Researcher: A lone tryptophan sits on a strand in the site we are considering, on a GK1464-like domain-containing protein from Pontibacillus. The binder is an antibody Fv, numbered sequentially along each chain.

The target: MEYISVETILNDFKESLSVLIKQYNLAEASIYEEEGEGDTYYIGYTVLKGGKTYHIHMPFEKNDEDHLALGKPEWTIQAEEGEYKGYESLDQVFEKINEMNE

The starting design: VH: QVQLVQSGAEVRKPGASTKVSCKASGYTSTAYSLHWVRQAPGQGLEWMGIIRPINDETTYAQKLQGRVTMTRDTSTSTVYMELSSLRSEDTAVYYCARDMFLDLPGVDIFDYWGQGTLVTVSS VL: QSVLTQPSSVSGTPGQRVTISCSGSSSNIGSNLVNWYQQLPGTAPKLLIYGDDARPSGVPDRFSGSKSGTSASLAISGLQSEDEADYYCAAVDDSDDTTVFGGGTKLTVL

Predicted starting complex, target first:
């Protein structure tokens, strides 16, 4: 497993924000972080689409040096109506978000 | 710090194969696609193909289809590009390049590149 | 012949503003984001502009990108001798989901 500083991972996500907004015609996007149970850590985005807020994220495992390694490589969507898991790409994530806004 | 370190220069005869390695460090390599791009002497950049994360799905440039294979060894954070049935026109510098973390349709952004590997095909 | 068309060369003097054009089609530039790469002599390419107009960290703001229809443009203001390099535009082409490059533009700083 490759353990990388939290800062390095967050900078990569941050540099992708403008591309994400343009590609999916989002009103807003920002970084999402959440400490999980045990050593689990979640990183992704908070996005605003169709007047609704979604948190989308991937799991990481934190070590004793507060460095992160990627866990299961899939996205989770936290929406008002529930949590949806198992998306293998952001295209699949936004396909689901678009369905929820129709 | 992100690094992509490639294997050394090679000299091959026409009809042989070459296999170039690209070792990744400083980032979560299994979450990112890796592209291969080549550049013949004095020429421009030519995209060869992509290997995607998760199931190692590949897409290759049409003109190279059937001659190129890309594989990933996650235990060593290394991607390989193998080009077979070499011709003199395959003489080039071969680069690996990291796609930005977002593997989005219509967006191939090469934010970090390897140092390049010269493959010379001569009789 | 490259899928995206760039001038083969552009020149300028220090302090000037130069532009490099990149012409494509509806299946590439017209539908997808454009990225620009700088290649200094004897080195690997480096990401210069992505997503039409965004700059990665460490790229000075005198480099800017824009897009209109099926054409893109890279502008370099305050030209410096270290800007002498080859410049490539790139985009995904929807016809086969591949990346296509321009033929490259050699920038000479006089």
């Amino acid at each position: 497993m490759e353990y990388i500083s939290v800062e390095t991972i967050l900078n990569d996500f941050k540099e992708s924000l403008s591309v994400l907004i343009k590609q999916y015609n989002l009103a807003e996007a920002s970084i999402y972080e959440e400490e999980g149970e045990g050593d689990t850590y979640y990183i992704g985005y908070t996005v605003l689409k169709g007047g609704k807020t979604y948190h989308i994220h991937m799991p990481f495992e934190k070590n004793d040096e507060d460095h992160l390694a990627l866990g299961k490589p899939e996205w989770t969507i936290q929406a008002e109506e529930g949590e949806y898991k198992g998306y293998e790409s952001l295209d699949q994530v936004f396909e689901k978000i678009n369905e929820m806004n129709e | 710090q992100v690094q992509l370190v490639q294997s050394g220069a090679e000299v091959r005869k026409p009809g042989a194969s070459t296999k170039v390695s690209c070792k990744a460090s400083g980032y979560t390599s299994t979450a990112y696609s890796l592209h291969w791009v080549r550049q013949a002497p004095g020429q421009g950049l030519e995209w060869m193909g992509i290997i995607r994360p998760i199931n190692d799905e590949t897409t290759y440039a049409q003109k190279l289809q059937g001659r190129v294979t890309m594989t990933r060894d996650t235990s060593t954070s290394t991607v390989y590009m193998e080009l077979s049935s070499l011709r003199s026109e395959d003489t080039a510098v071969y680069y690996c390049a990291r796609d930005m973390f977002l593997d989005l349709p219509g967006v191939d952004i090469f934010d970090y590149w390897g140092q390049g590997t010269l493959v010379t095909v001569s009789s | 012949q490259s899928v995206l068309t760039q001038p083969s060369s552009v020149s300028g003097t220090p302090g000037q503003r130069v532009t490099i054009s990149c012409s494509g089609s509806s299946s590439n530039i017209g539908s997808n984001l454009v990225n620009w790469y700088q290649q200094l002599p004897g080195t690997a390419p480096k990401l210069l502009i992505y997503g039409d107009d965004a700059r990665p960290s460490g790229v000075p703001d005198r480099f800017s990108g824009s897009k209109s229809g099926t054409s893109a443009s890279l502008a370099i203001s305050g030209l410096q001798s270290e800007d002498e390099a080859d410049y490539y535009c790139a985009a995904v082409d929807d016809s086969d989901d591949t990346t296509v490059f321009g033929g490259g533009t050699k920038l000479t700083v006089l």

How do they meet?

Modeller: All structures and outcomes here come from computation, not experiment. In CDR-H3, heavy-chain F101 lies against that tryptophan, target W75, while heavy-chain L102 and L104 share target L90. The light chain meets a target helix at E15, V19 and K22.

Researcher: Light-chain L33 grazes target V19, K22 and Q23, and light-chain P56 grazes target E15. What do L33N and P56R do together?

Modeller: That mutant is predicted to bind far worse than the start, which remains the incumbent. The arginine forms a salt bridge with target E15, while the asparagine only brushes V19. A polar group may suit that valine poorly, or losing proline may loosen CDR-L2.

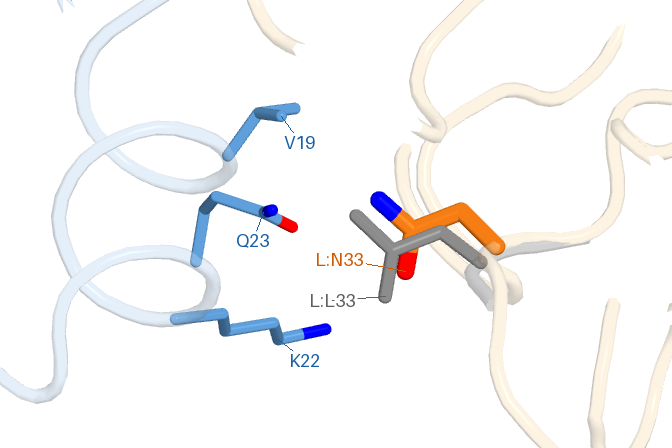
Light-chain L33N beside target V19, K22 and Q23, with the old side chain gray, the new one orange and target residues blue. Only one of the repeated predictions is pictured each time, with dashes for its possible hydrogen bonds; the text counts only contacts that most of the models share.

Researcher: Heavy-chain R98 forms a salt bridge with target D12, and heavy-chain F101 rests on target F13 and W75. What about R98F with F101Q?

Modeller: The pair is predicted to be harmful. The salt bridge goes, the glutamine hydrogen-bonds to target S16, and the pose shifts. One hydrogen bond probably cannot repay the loss of both a charge pair and aromatic packing.

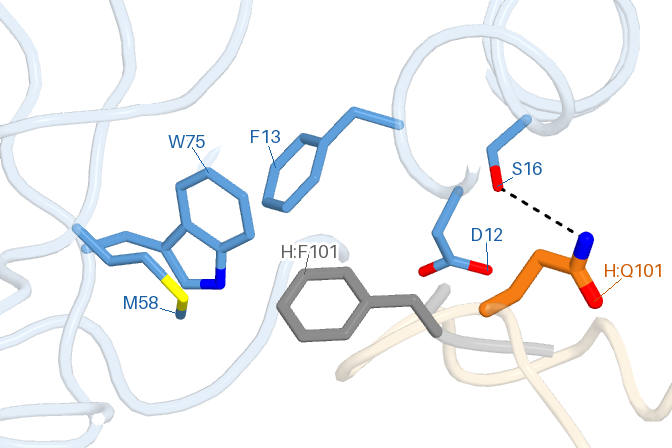
Heavy-chain F101Q with target F13, S16 and W75.

Researcher: In CDR-H1, heavy-chain G26 skims target I4 and T8, while heavy-chain S29 hydrogen-bonds twice to target E2. How do G26Y and S29R fare?

Modeller: They are predicted to bind worse. The tyrosine finds little to touch, and the arginine lies against target D12. Losing the E2 bonds may be the cost, along with heavy-chain F101 slipping off target F13.

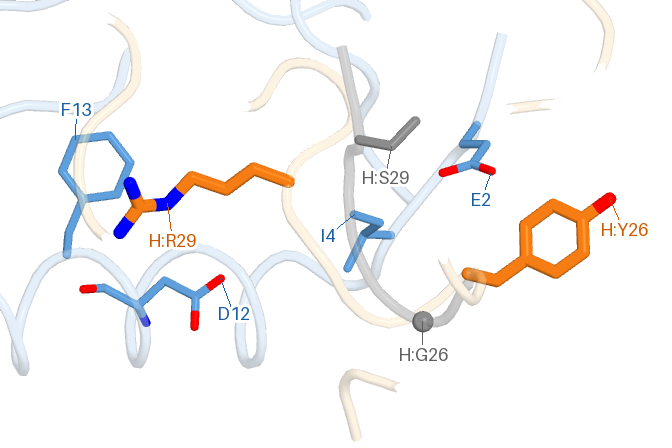
Heavy-chain S29R and G26Y near target E2, I4 and D12, with the old binder laid onto the new pose.

Researcher: Heavy-chain I54 in CDR-H2 contacts target P73 and E88, and the backbone of light-chain S57 hydrogen-bonds to target E15. What follows from I54V and S57P?

Modeller: These are predicted to be harmless, but bring no gain and are not kept. The valine retains target E88, and the proline rests against E15. Neither the P73 contact nor that hydrogen bond seems essential.

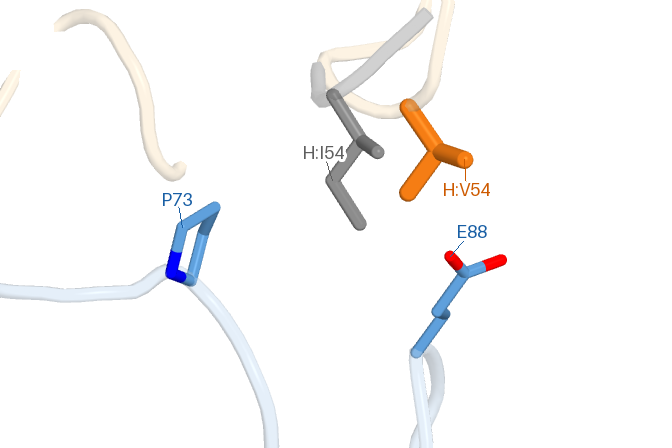
Heavy-chain I54V beside target P73 and E88.

Researcher: Suppose heavy-chain F101E replaces the ring on target F13 and W75, while light-chain D53S replaces the acid paired with target K22?

Modeller: Binding is predicted to be worse. The glutamate hydrogen-bonds to target S16, as glutamine did, and the serine hardly reaches K22. Again aromatic packing and a salt bridge vanish together, so either could be responsible.

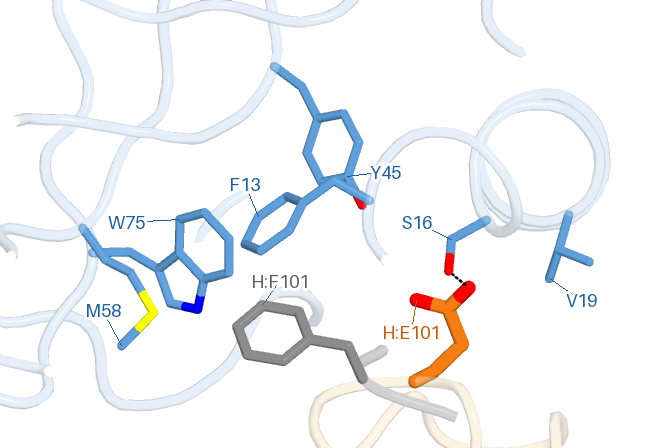
Heavy-chain F101E with target F13, S16 and W75.

Researcher: Heavy-chain T30 brushes target E2 and L70, heavy-chain L104 contacts target Q23, Y24 and L90, and heavy-chain V107 contacts target V19 and Q23. What about T30D, L104M and V107N?

Modeller: This mutant is predicted to bind better and becomes the incumbent. The methionine keeps the leucine's partners and adds target V19 and L20, the asparagine hydrogen-bonds to Q23, and the aspartate stays peripheral. A flexible hydrophobic side chain and an amide pairing plausibly fit this helix, though their contributions cannot be separated.

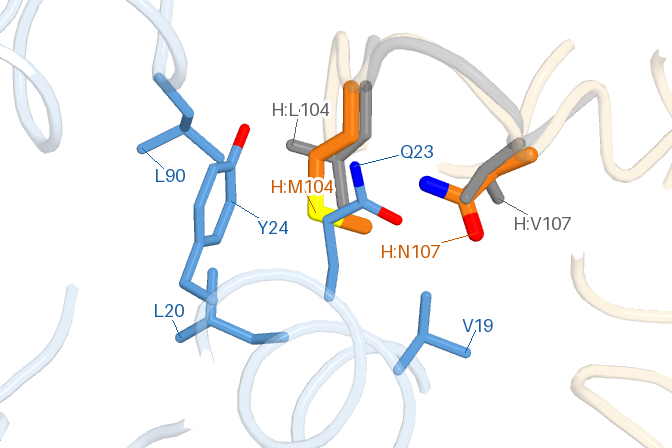
Heavy-chain L104M and V107N among target V19, L20, Q23, Y24 and L90.

Researcher: Heavy-chain L102 sits against target S16, L20, Y45 and L90. Light-chain Y50, in the framework, touches target V19 and hydrogen-bonds to the E15 backbone, and light-chain D53 pairs with target K22. What do L102F, Y50S and D53L give?

Modeller: They are predicted to be harmful. The phenylalanine reaches target F13, M58, W75 and L90, but both light-chain positions lose contact. Those losses probably matter, even though light-chain D52 takes over the bridge to target K22.

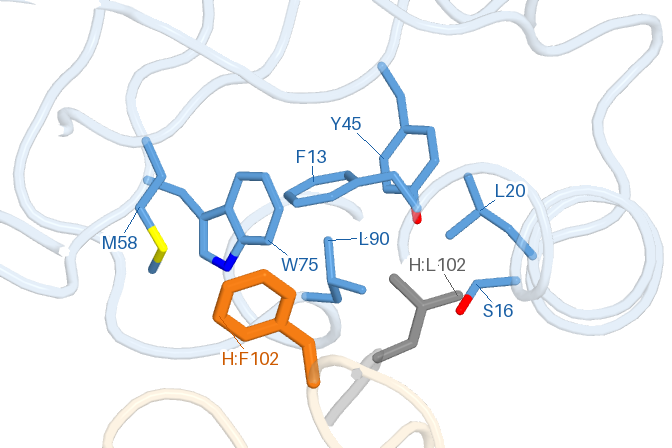
Heavy-chain L102F with target F13, M58, W75 and L90.

Researcher: Heavy-chain T28 now touches target I9, heavy-chain F101 touches target F13, M58 and W75, and heavy-chain L102 retains its original partners. How about T28R, F101L and L102Y?

Modeller: This combination is predicted to bind worse. The arginine lies on target I4 and L70, the leucine moves to S16 and V19, and the tyrosine contacts only M58. The rearranged CDR-H3 probably covers the hydrophobic surface less well.

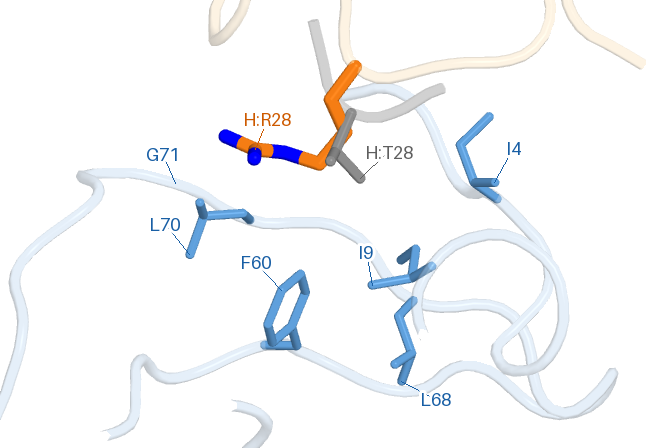
Heavy-chain T28R near target I4, I9 and L70.

Researcher: Heavy-chain Y32 hydrogen-bonds to target D12, and heavy-chain N55 just reaches target E88. What happens with Y32F and N55T?

Modeller: Predicted binding is about the same, so the incumbent stays. The phenylalanine still leans on target D12, and the threonine settles against E88. The tyrosine hydroxyl looks dispensable, unless the new packing offsets its loss.

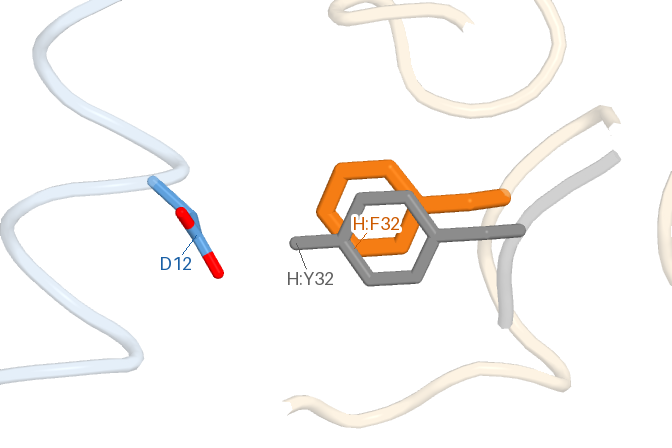
Heavy-chain Y32F beside target D12.

Researcher: Heavy-chain Y27 lightly touches target E2, I4 and D12. What if Y27D accompanies heavy-chain L102F, at the leucine on target S16, L20, Y45 and L90?

Modeller: The pair is predicted to be harmless, though it is not adopted. The pose shifts, the aspartate has no lasting partner, and the phenylalanine lands on target I9, D12 and F13. New packing apparently balances what is lost.

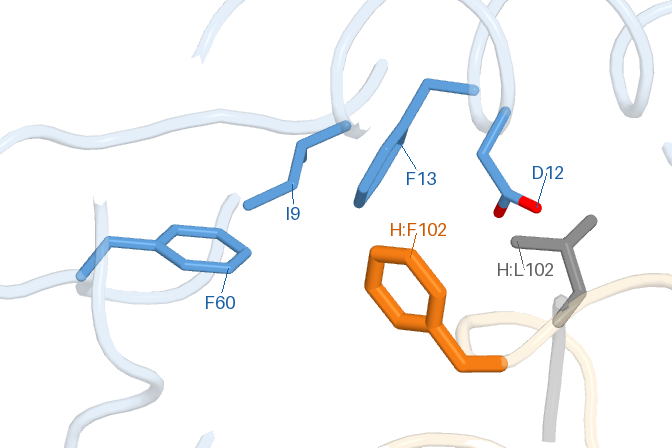
Heavy-chain L102F near target I9, D12 and F13, with the old binder laid onto the new pose.

Researcher: Heavy-chain M104 spans target V19, L20, Q23, Y24 and L90, heavy-chain N107 hydrogen-bonds to target Q23, and light-chain S57 now only grazes target E15. What about M104Y, N107Q and S57N?

Modeller: They are predicted to make little difference, and the incumbent stands. The tyrosine makes no stable contact, the glutamine both bonds to and lies against target Q23, and the asparagine's backbone bonds to E15. Either these gains compensate, or the methionine matters less than its contacts suggest.

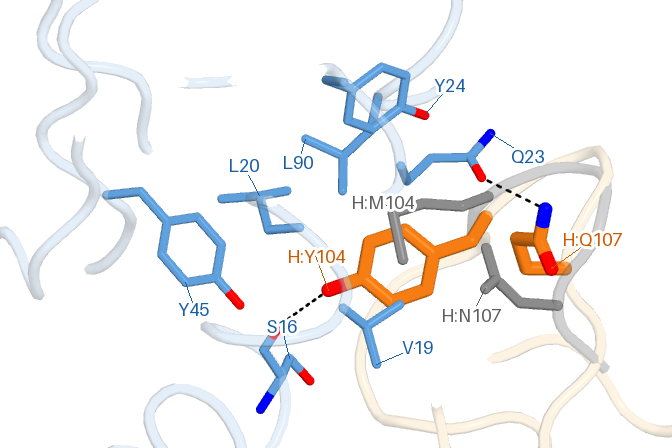
Heavy-chain M104Y and N107Q with target V19, L20, Q23 and Y24.

Researcher: Light-chain L33 in CDR-L1 skims target V19 and K22, and light-chain A54 in CDR-L2 skims target S18. How do L33F and A54D fare?

Modeller: Together they are predicted to be helpful, and both enter the incumbent. The ring covers target V19, K22 and Q23, while the aspartate hydrogen-bonds to S18 and forms a salt bridge with K22. The likely benefit is that two marginal positions now engage the helix.

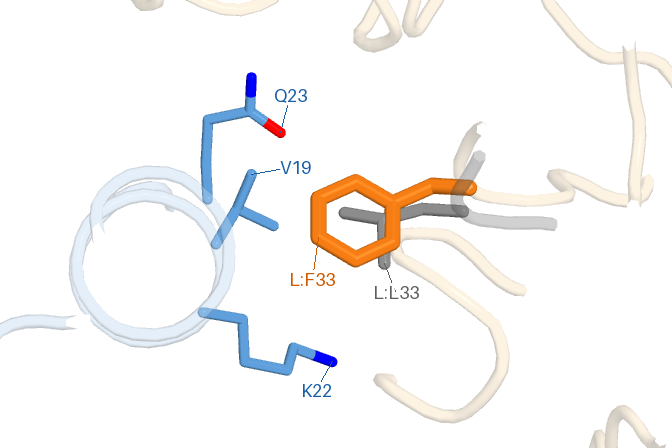
Light-chain L33F beside target V19, K22 and Q23.

Researcher: Heavy-chain Y27 still brushes target E2, I4 and D12, heavy-chain L102 now contacts target S16, V19, L20 and L90, and heavy-chain D103 grazes target S89 and L90. What do Y27D, L102F and D103N do?

Modeller: This mutant is predicted to bind about as well as the incumbent and is set aside. In a shifted pose, the aspartate hydrogen-bonds to target S5 and T8, the phenylalanine meets I9, D12, F13 and L70, and the asparagine bonds to Y45. Lost contacts elsewhere, and heavy-chain D30 approaching the like charge of target E2, may cancel these gains.

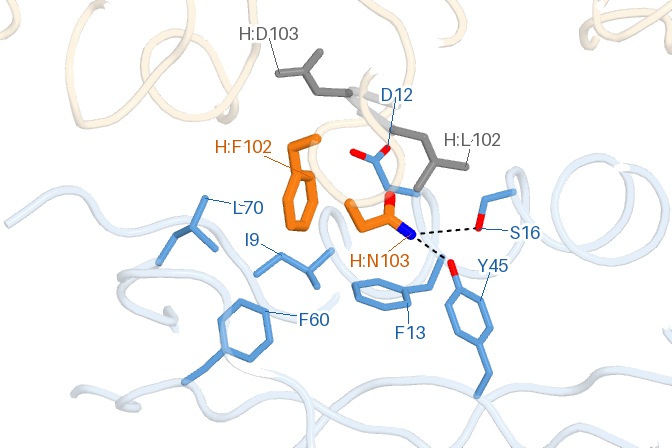
Heavy-chain L102F and D103N near target I9, F13 and Y45, with the old binder laid onto the new pose.

Researcher: Take that same leucine and the light-chain ring on target V19, K22 and Q23. What about heavy-chain L102R with light-chain F33E?

Modeller: Binding is predicted to be far worse. The arginine hydrogen-bonds to target S16, Y45 and the D12 backbone, and the glutamate pairs with K22, but heavy-chain R98 loses its salt bridge. Placing charges on largely hydrophobic surfaces probably costs more in lost hydration than the new bonds return.

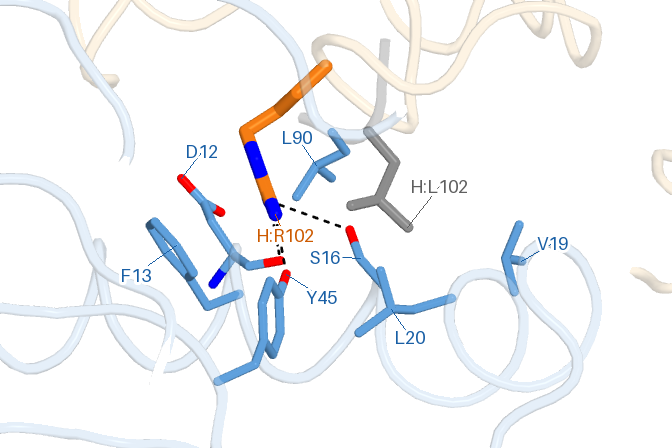
Heavy-chain L102R among target D12, F13, S16 and Y45.

Researcher: Heavy-chain F101 rests on target F13, M58 and W75, and light-chain D54 engages target S18 and K22. What do F101Y and D54E change?

Modeller: The substitutions are predicted to be harmful. The tyrosine keeps target F13 and W75 but loses M58, while the glutamate keeps both interactions. The hydroxyl may fit poorly, or the longer acid may be harder to order; the contacts explain little.

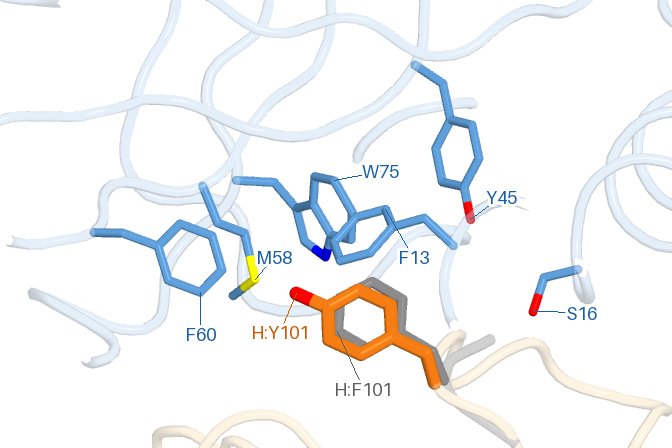
Heavy-chain F101Y with target F13, M58 and W75.

Researcher: Heavy-chain I109 touches target V19, and the backbone of light-chain G51 hydrogen-bonds to target K22. What about I109V with G51D?

Modeller: That mutant is predicted to bind better and takes over as the incumbent. Neither new residue holds a target contact, so the local picture does not explain it. Elsewhere, heavy-chain I54 gains target M58, heavy-chain N55 gains target E88, and heavy-chain S75 bonds backbone to backbone with target M1, while some CDR-H1 contacts disappear. The effect may be indirect.

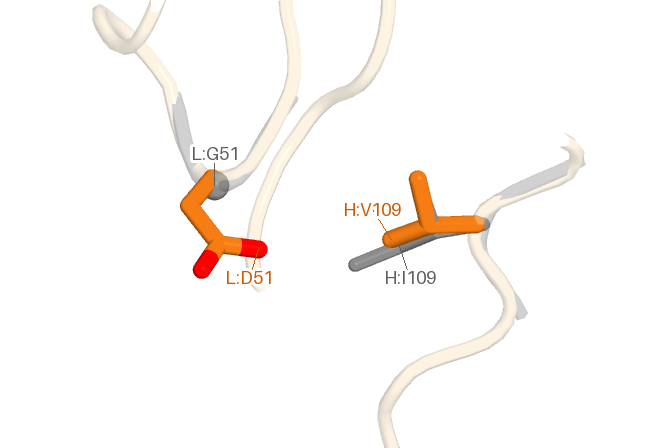
Light-chain G51D and heavy-chain I109V, with the old binder laid onto the new pose and no target residue close enough to draw.

Researcher: Which design comes out best overall?

Modeller: That incumbent, which is predicted to bind far better than the start. It carries heavy-chain T30D, L104M, V107N and I109V, with light-chain L33F, G51D and A54D.

Its sequence: VH: QVQLVQSGAEVRKPGASTKVSCKASGYTSDAYSLHWVRQAPGQGLEWMGIIRPINDETTYAQKLQGRVTMTRDTSTSTVYMELSSLRSEDTAVYYCARDMFLDMPGNDVFDYWGQGTLVTVSS VL: QSVLTQPSSVSGTPGQRVTISCSGSSSNIGSNFVNWYQQLPGTAPKLLIYDDDDRPSGVPDRFSGSKSGTSASLAISGLQSEDEADYYCAAVDDSDDTTVFGGGTKLTVL

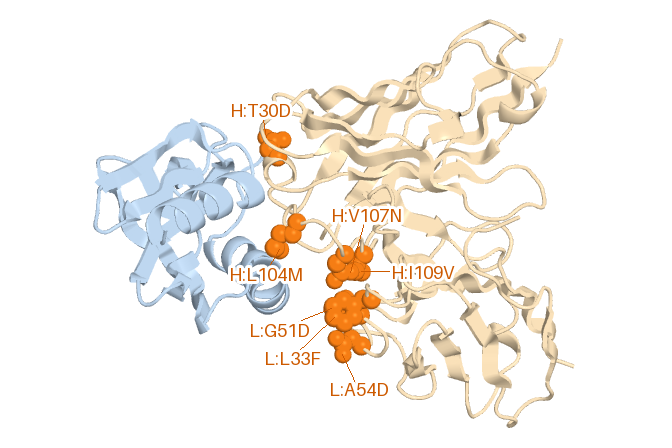
The whole final complex, with the target pale blue, the binder pale orange and side chains that differ from the start as orange spheres.

Researcher: So what does this target want from a binder?

Modeller: The predictions favor a hydrophobic CDR-H3. In the confidently modelled final interface, heavy-chain F101 has moved to target E15 and V19, heavy-chain L102 occupies target F13, Y45 and W75, and heavy-chain M104 covers target V19, L20, Y24 and L90. Phenylalanine is favored at 101, since every mutant replacing it is predicted to bind worse, although none changes it alone. Leucine suits 102, with phenylalanine sometimes tolerated in a shifted pose, and 104 appears more permissive.

Around that core, heavy-chain I54 supplies a hydrophobic side chain for target M58, P73 and E88, and the backbones of heavy-chain G26 and S75 hold the target's N-terminus. An aromatic at light-chain 33 and aspartate at light-chain 54 are favored as a pair, though their contacts do not persist in the final model. The predictions argue against combinations that put polar or charged side chains at heavy-chain 101 and 102 or light-chain 33, even when those bring new hydrogen bonds or salt bridges.